Side-chain swaps in a nanobody against a winged helix-turn-helix regulator

The target is a winged helix-turn-helix transcriptional regulator from Micrococcaceae. The site spans a helical surface and the neighbouring strands and loops.

Target sequence: MHMLEVLEVAAEPTRKRLVQLLGSGERTVTELARHFPVSRSAISQHLLLLIEAGLLDARKDGRQRYYSLTRAGIARLKKETESFWNTELDLLAAEASQLAAGGQPTASPMAHPGEQP

The binder, a 124-residue nanobody, starts as: QWQLVESGGGLVQAGGSLRLSCTASGRPLSYLLVGWYRQTAGNEREWVAYIDPDGDTDYADSVKGRFTISRDNAKNTVYLQMNSLKPEDTAVYYCAAALDDGDPKPAPDEYFSWGQGTPVTVSS

Predicted structure:
Amino acid sequence: MHMLEVLEVAAEPTRKRLVQLLGSGERTVTELARHFPVSRSAISQHLLLLIEAGLLDARKDGRQRYYSLTRAGIARLKKETESFWNTELDLLAAEASQLAAGGQPTASPMAHPGEQP
Amino acid sequence: QWQLVESGGGLVQAGGSLRLSCTASGRPLSYLLVGWYRQTAGNEREWVAYIDPDGDTDYADSVKGRFTISRDNAKNTVYLQMNSLKPEDTAVYYCAAALDDGDPKPAPDEYFSWGQGTPVTVSS
Repeated sequence: MHMLEVLEVAAEPTRKRLVQLLGSGERTVTELARHFPVSRSAISQHLLLLIEAGLLDARKDGRQRYYSLTRAGIARLKKETESFWNTELDLLAAEASQLAAGGQPTASPMAHPGEQP
Repeated sequence: QWQLVESGGGLVQAGGSLRLSCTASGRPLSYLLVGWYRQTAGNEREWVAYIDPDGDTDYADSVKGRFTISRDNAKNTVYLQMNSLKPEDTAVYYCAAALDDGDPKPAPDEYFSWGQGTPVTVSS
């Protein structure tokens, strides 16, 4: 549940693009908002969700506040992404092993698949 | 759901004190610029004070030395301590939150949350 929360927050199309833009360095809200056809306030709310998820942090430099990806947030995002794909690959490998050992697929069960309501 | 709730307003005699609270539910204030504003009938909201995520503060000239803004992130609350109150301080007081980008007085439409207001009356 908590492990997939960062991936889920970052997967929304606007937030995904915000993360991509921040991949090349820190930005102000004004700089980020220029890339979107929505209000700056709407971008700010997306950024707040990313901050709450631990993906962004900020530093103040004079009259500007710069937002950037956190090392911990990127590590969690990478871990959640790898965990998702490792699970899928394990399930595929297990299915392939059963096919190789048994020599035939089973139809079914309930499945009897093509007929399941 | 993001919600700010002001409390602590009321009637007080000139020279008295009140402490206003602005508490957020469901979302942390610790990352946000929080501003206090006040409004009298027939006028636009007037900026009073702000506090940013680093704890930097500033005040309108009319309240400097009398008002102090502070935050308690553990309680998800920002306070406005109002001392030496004058009848001119009578207003409805609002707190508002925005993502900080360095501007202590964002335009009103850049705040993504406002409280409903708490009335303060200072009698002479």

Numbering is sequential along each chain and follows no antibody scheme. Every structure here, like every gain, loss or tie, is computed rather than measured. Each mutant is built on and compared with the current lead, the best design so far, and its swaps carry forward only if it becomes the lead.

1. What do Y31L in CDR1 and P53L in CDR2 do to the starting design? Predicted affinity decreases. Y31 lies against target L48 and I51, whereas leucine keeps L48 but trades I51 for E52. Position 53 meets target R65 either way. Losing hydrophobic contact may matter, but neither swap is tested alone.

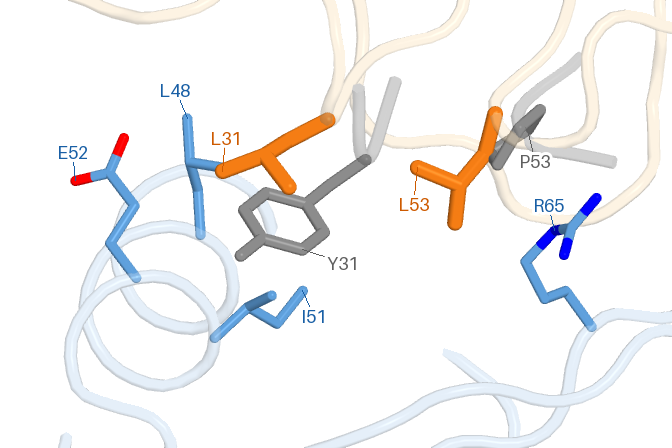
Y31L and P53L near target L48, I51, E52 and R65, with old side chains gray, new ones orange and target residues blue. Only one of the repeated predictions is pictured each time, with dashes for its possible hydrogen bonds; the description keeps to bonds found in a majority of the models.

2. How do D54Q in CDR2 and E110Q in CDR3 fare? The mutant is predicted to bind worse. The salt bridge from D54 to target R65 becomes a hydrogen bond, and Q110 touches target R40 without the former charge pairing. Neutral amides probably suit these arginines less well than acids do.

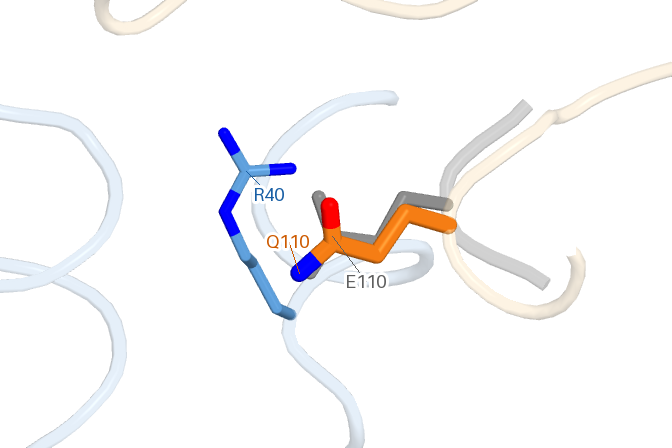
E110Q beside target R40.

3. What follows from L99T and D100Q in CDR3? Together they are predicted to be damaging. The shorter threonine keeps target V29, S44 and Y67 but loses L47. Q100 hydrogen-bonds to target R65, giving up the aspartate's salt bridge there and a backbone hydrogen bond with target Y67. New hydrogen bonds from binder D101 and G102 apparently cannot compensate.

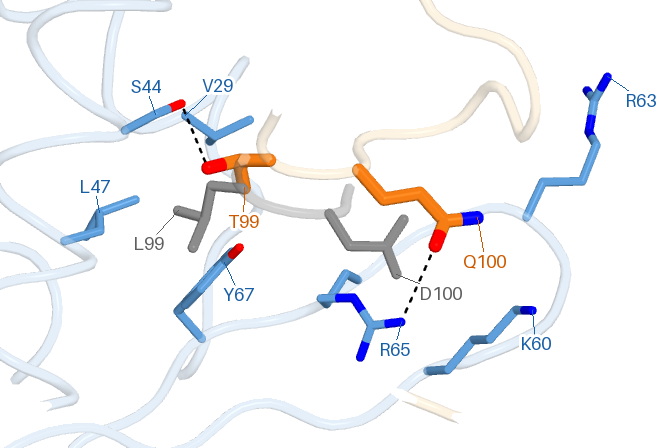
L99T and D100Q among target V29, S44, L47, R65 and Y67.

4. What about D54L alone? Predicted affinity decreases sharply. Leucine cannot reproduce the salt bridge to target R65, and the mutant has no reliable modelled placement, so its contacts are unknown. The result suggests that an acid matters at this CDR2 position.

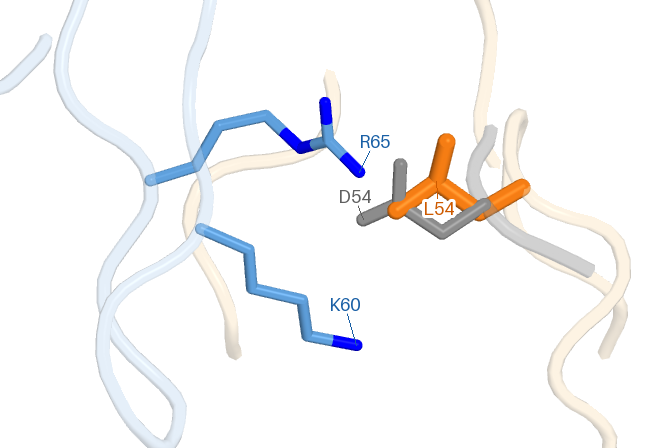
D54L near target K60 and R65.

5. How does the binder respond to R27D in CDR1 with P53V? It is predicted to bind worse. R27 forms a salt bridge with target E52, and aspartate puts a negative charge beside that same acid. V53 still rests on target R65. Repulsion is a plausible cause, although the valine may contribute.

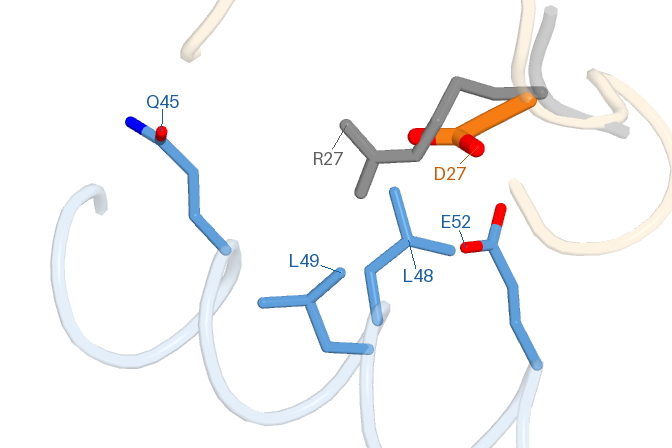
R27D near target Q45, L48, L49 and E52.

6. What does P53A do by itself? This swap is predicted to be damaging. Proline sits against target R65, which alanine only grazes. Leucine and valine preserve that contact in mutants that also lose ground, so proline's restraint on the backbone may count too, though their partner swaps cloud the comparison.

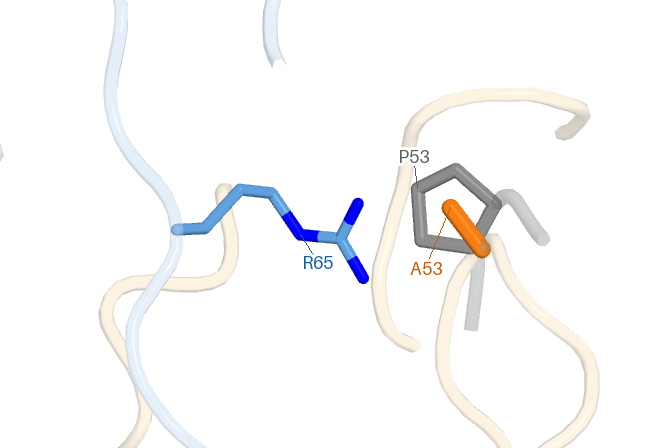
P53A beside target R65.

7. What is the effect of P28R in CDR1? It is predicted to be tolerated, and the current lead stays. Both side chains merely brush target E52. Arginine forms no salt bridge there, so a nearby opposite charge seems insufficient for a gain.

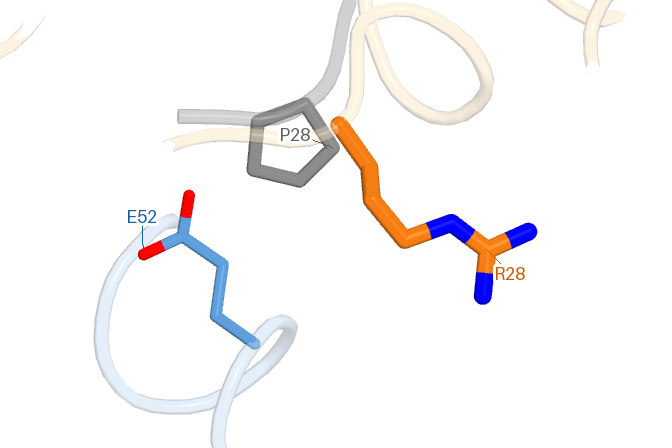
P28R beside target E52.

8. And D109S in CDR3? Predicted affinity is about unchanged, so D109 remains. Aspartate and serine alike hardly reach target S41, which suggests a peripheral position whose charge matters little.

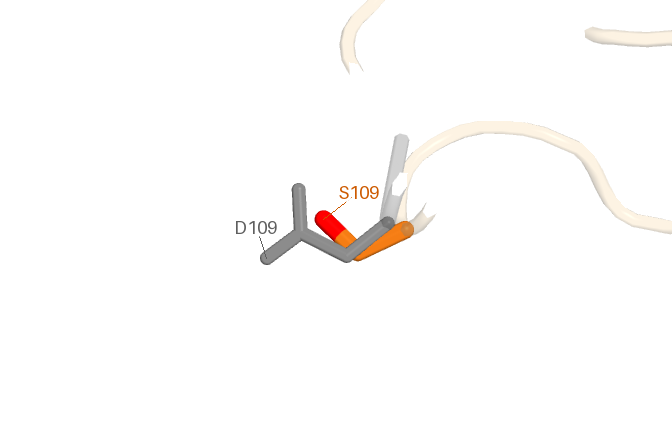
D109S, with no target residue close enough to draw.

9. What happens with L32Y in CDR1 and G102V in CDR3? The mutant is predicted to bind far worse. In the current lead, L32 touches target L48, while G102 skims target R63, Q64 and R65. The mutant cannot be placed with confidence. Either larger side chain might crowd the interface, or valine might distort the loop.

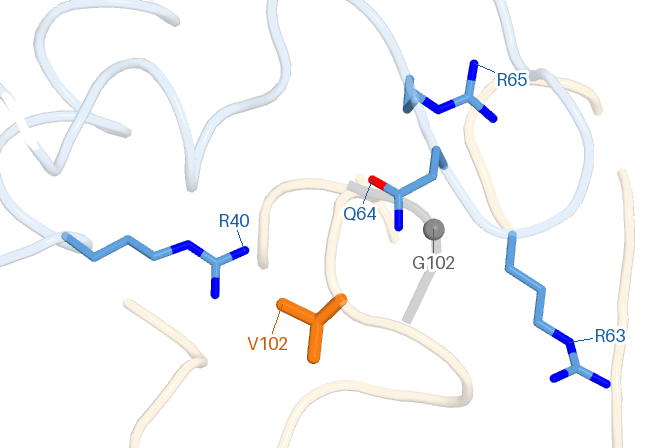
G102V laid onto the current lead's pose, near target R40, R63, Q64 and R65.

10. What does A98T do in CDR3? Predicted affinity increases, and this mutant becomes the current lead. Alanine has no lasting target contact, and threonine only lightly touches target R40 and S44. Nearby, however, binder L99 gains target I51, and binder D101 gains hydrogen bonds to target T28 and the backbone of target V29. Threonine may therefore act by adjusting the loop.

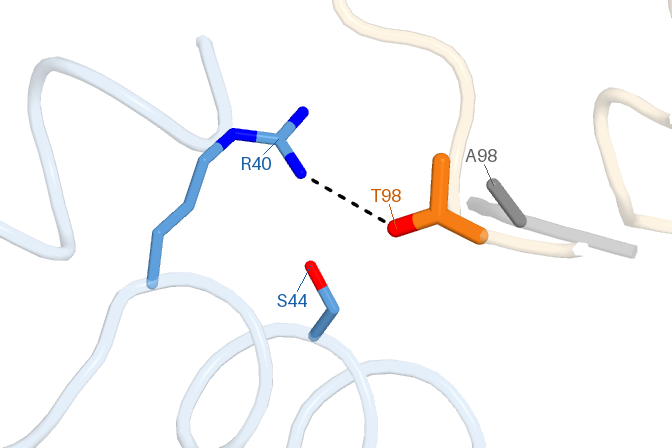
A98T near target R40 and S44.

11. How does F112R in CDR3 compare? It is predicted to be severely damaging. Phenylalanine spreads across target S41, S44, Q45 and L48, of which arginine retains only S41. Binder L99 also shifts from target I51 to L48. A flat ring seems to cover this helical surface better than a flexible, charged chain.

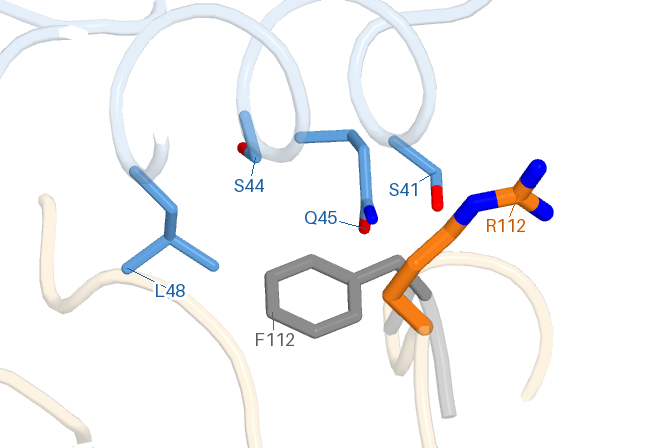
F112R near target S41, S44, Q45 and L48.

12. What comes of pairing S30K in CDR1 with D101F in CDR3? The pair is predicted to be advantageous, and both enter the current lead. Position 30 has no persistent target contact before or after. F101 exchanges the aspartate's hydrogen bonds and salt bridge for packing against target V29, R40 and S44, while binder D103 gains a salt bridge and a backbone hydrogen bond with target R63. That rearrangement may offset the losses, but neither swap can take sole credit.

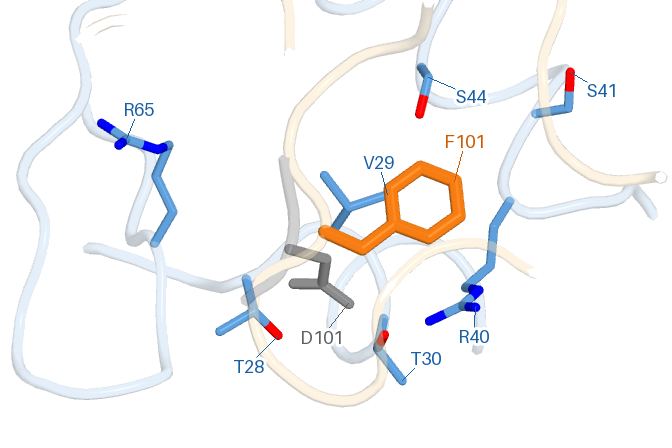
D101F among target T28, V29, T30, R40 and S44.

13. What if F101D restores the aspartate alongside P104G in CDR3? The mutant is predicted to bind better and becomes the current lead. D101 again pairs with target R40 and hydrogen-bonds to target V29 and T30, and its backbone bonds to that of target R65. Position 104 loses its backbone hydrogen bond to target R40, while binder L99 gains one. Glycine's flexibility may help the loop settle, though its share is uncertain.

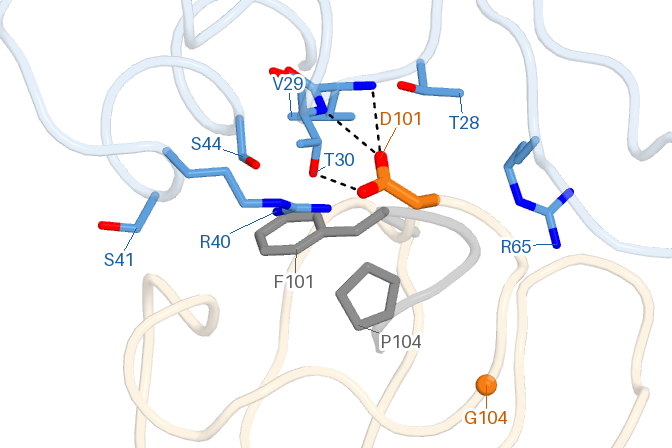
F101D and P104G near target V29, T30, R40 and R65.

14. Where do R27P in CDR1 and D56E in CDR2 leave the design? Predicted affinity holds about level, and neither swap is kept. Proline gives up the salt bridge to target E52 and touches target L48 instead of L49. Glutamate preserves the salt bridge to target K60. A positive charge at position 27 thus appears dispensable, at least in this pairing.

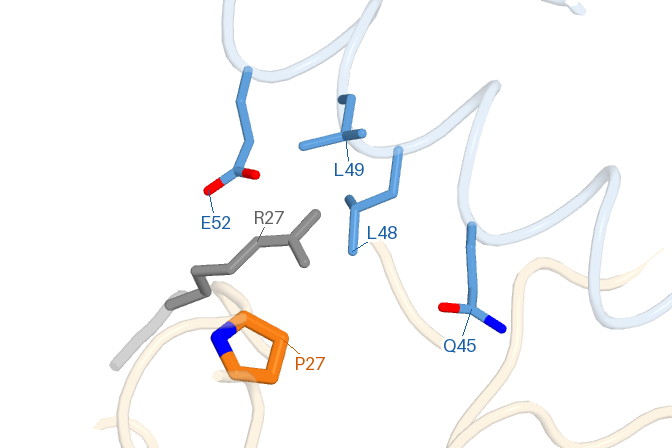
R27P near target Q45, L48, L49 and E52.

15. How do D54M and D100F fare together? Predicted affinity decreases steeply. Both positions lose their salt bridges to target R65, as does the unchanged binder D52. Methionine leans on target K60 and phenylalanine on target R65, but nonpolar contact seems a poor substitute for charge pairing on this basic patch.

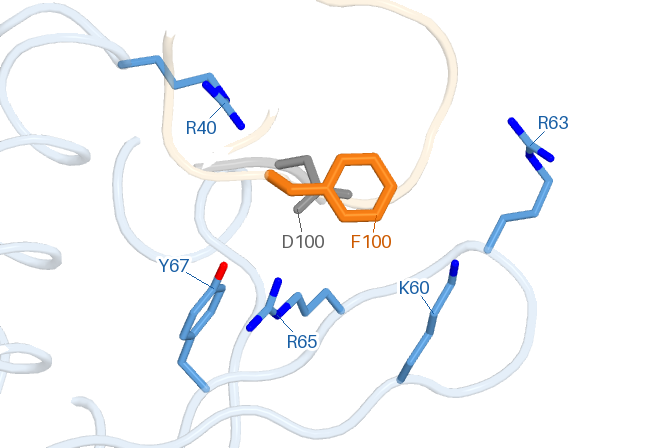
D100F among target R40, K60, R63, R65 and Y67.

16. What results from L32I with D56Q? The mutant is predicted to bind much worse. Isoleucine still meets target L48, but glutamine loses the salt bridge to target K60 and scarcely reaches it. Since the mutant carrying E56 holds level, lost charge is a likely cause. Position 32 may also matter, as both mutants altering it fare badly.

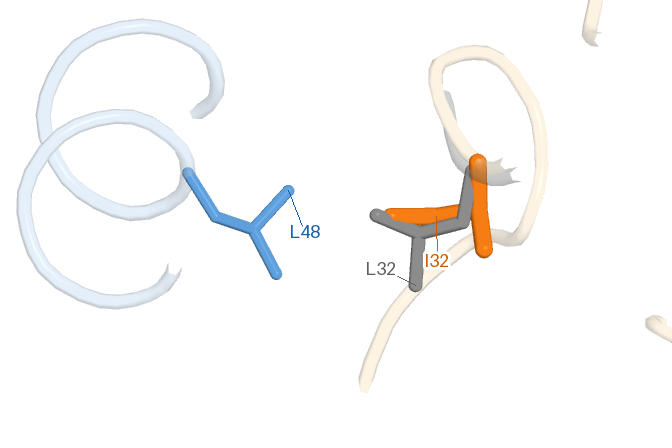
L32I beside target L48.

17. What does D101F do alone, now that K30 and G104 are present? It is predicted to be strongly damaging. The ring lies against target V29 and R40, but the salt bridge to R40 and the backbone pairing with target R65 disappear. Binder L99 and D100 also lose backbone hydrogen bonds. Aspartate is clearly favored here, so the gain in mutant 12 may come from S30K or depend on P104.

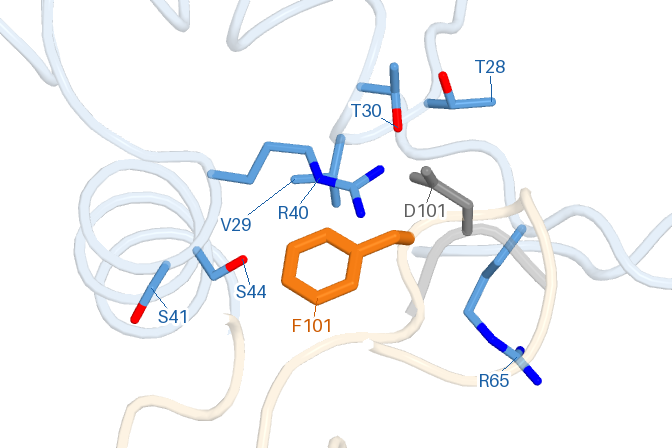
D101F among target V29, T30, R40 and R65.

The best design overall is mutant 13, which carries S30K, A98T and P104G and is predicted to bind far better than the start, with a confidently modelled interface.

Its sequence: QWQLVESGGGLVQAGGSLRLSCTASGRPLKYLLVGWYRQTAGNEREWVAYIDPDGDTDYADSVKGRFTISRDNAKNTVYLQMNSLKPEDTAVYYCAATLDDGDGKPAPDEYFSWGQGTPVTVSS

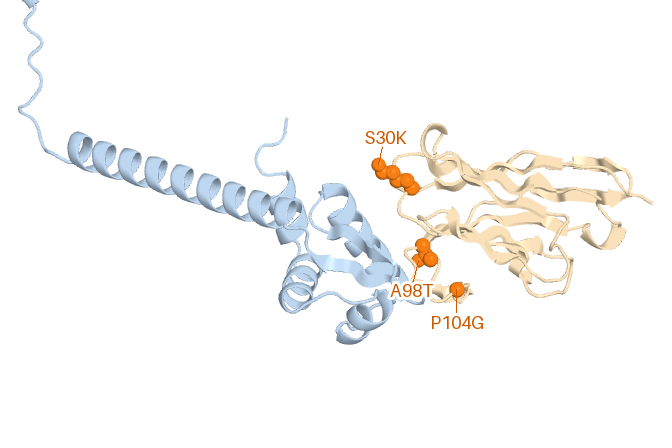
The final complex, with the target pale blue, the binder pale orange and the side chains that differ from the start as orange spheres.

The predictions favor acids facing the target's basic residues: binder D52, D54 and D100 at target R65, binder D52 and D56 at target K60, and binder D101 and E110 at target R40. Glutamate appears acceptable at position 56. Along the helical surface they favor hydrophobic side chains, with binder Y31 and L32 on target L48, binder L99 against target L47 and I51, and the ring of binder F112 over target S41, S44 and Q45.

Within the binder, proline at 53 and threonine at 98 are each preferred to alanine, while K30 and G104 are supported only in combination with other swaps. Positions 28 and 109 accept the swaps tried. The predictions argue against neutralizing the interface acids, placing an acid beside target E52, replacing binder F112 with arginine, or enlarging binder positions 32 and 102 together.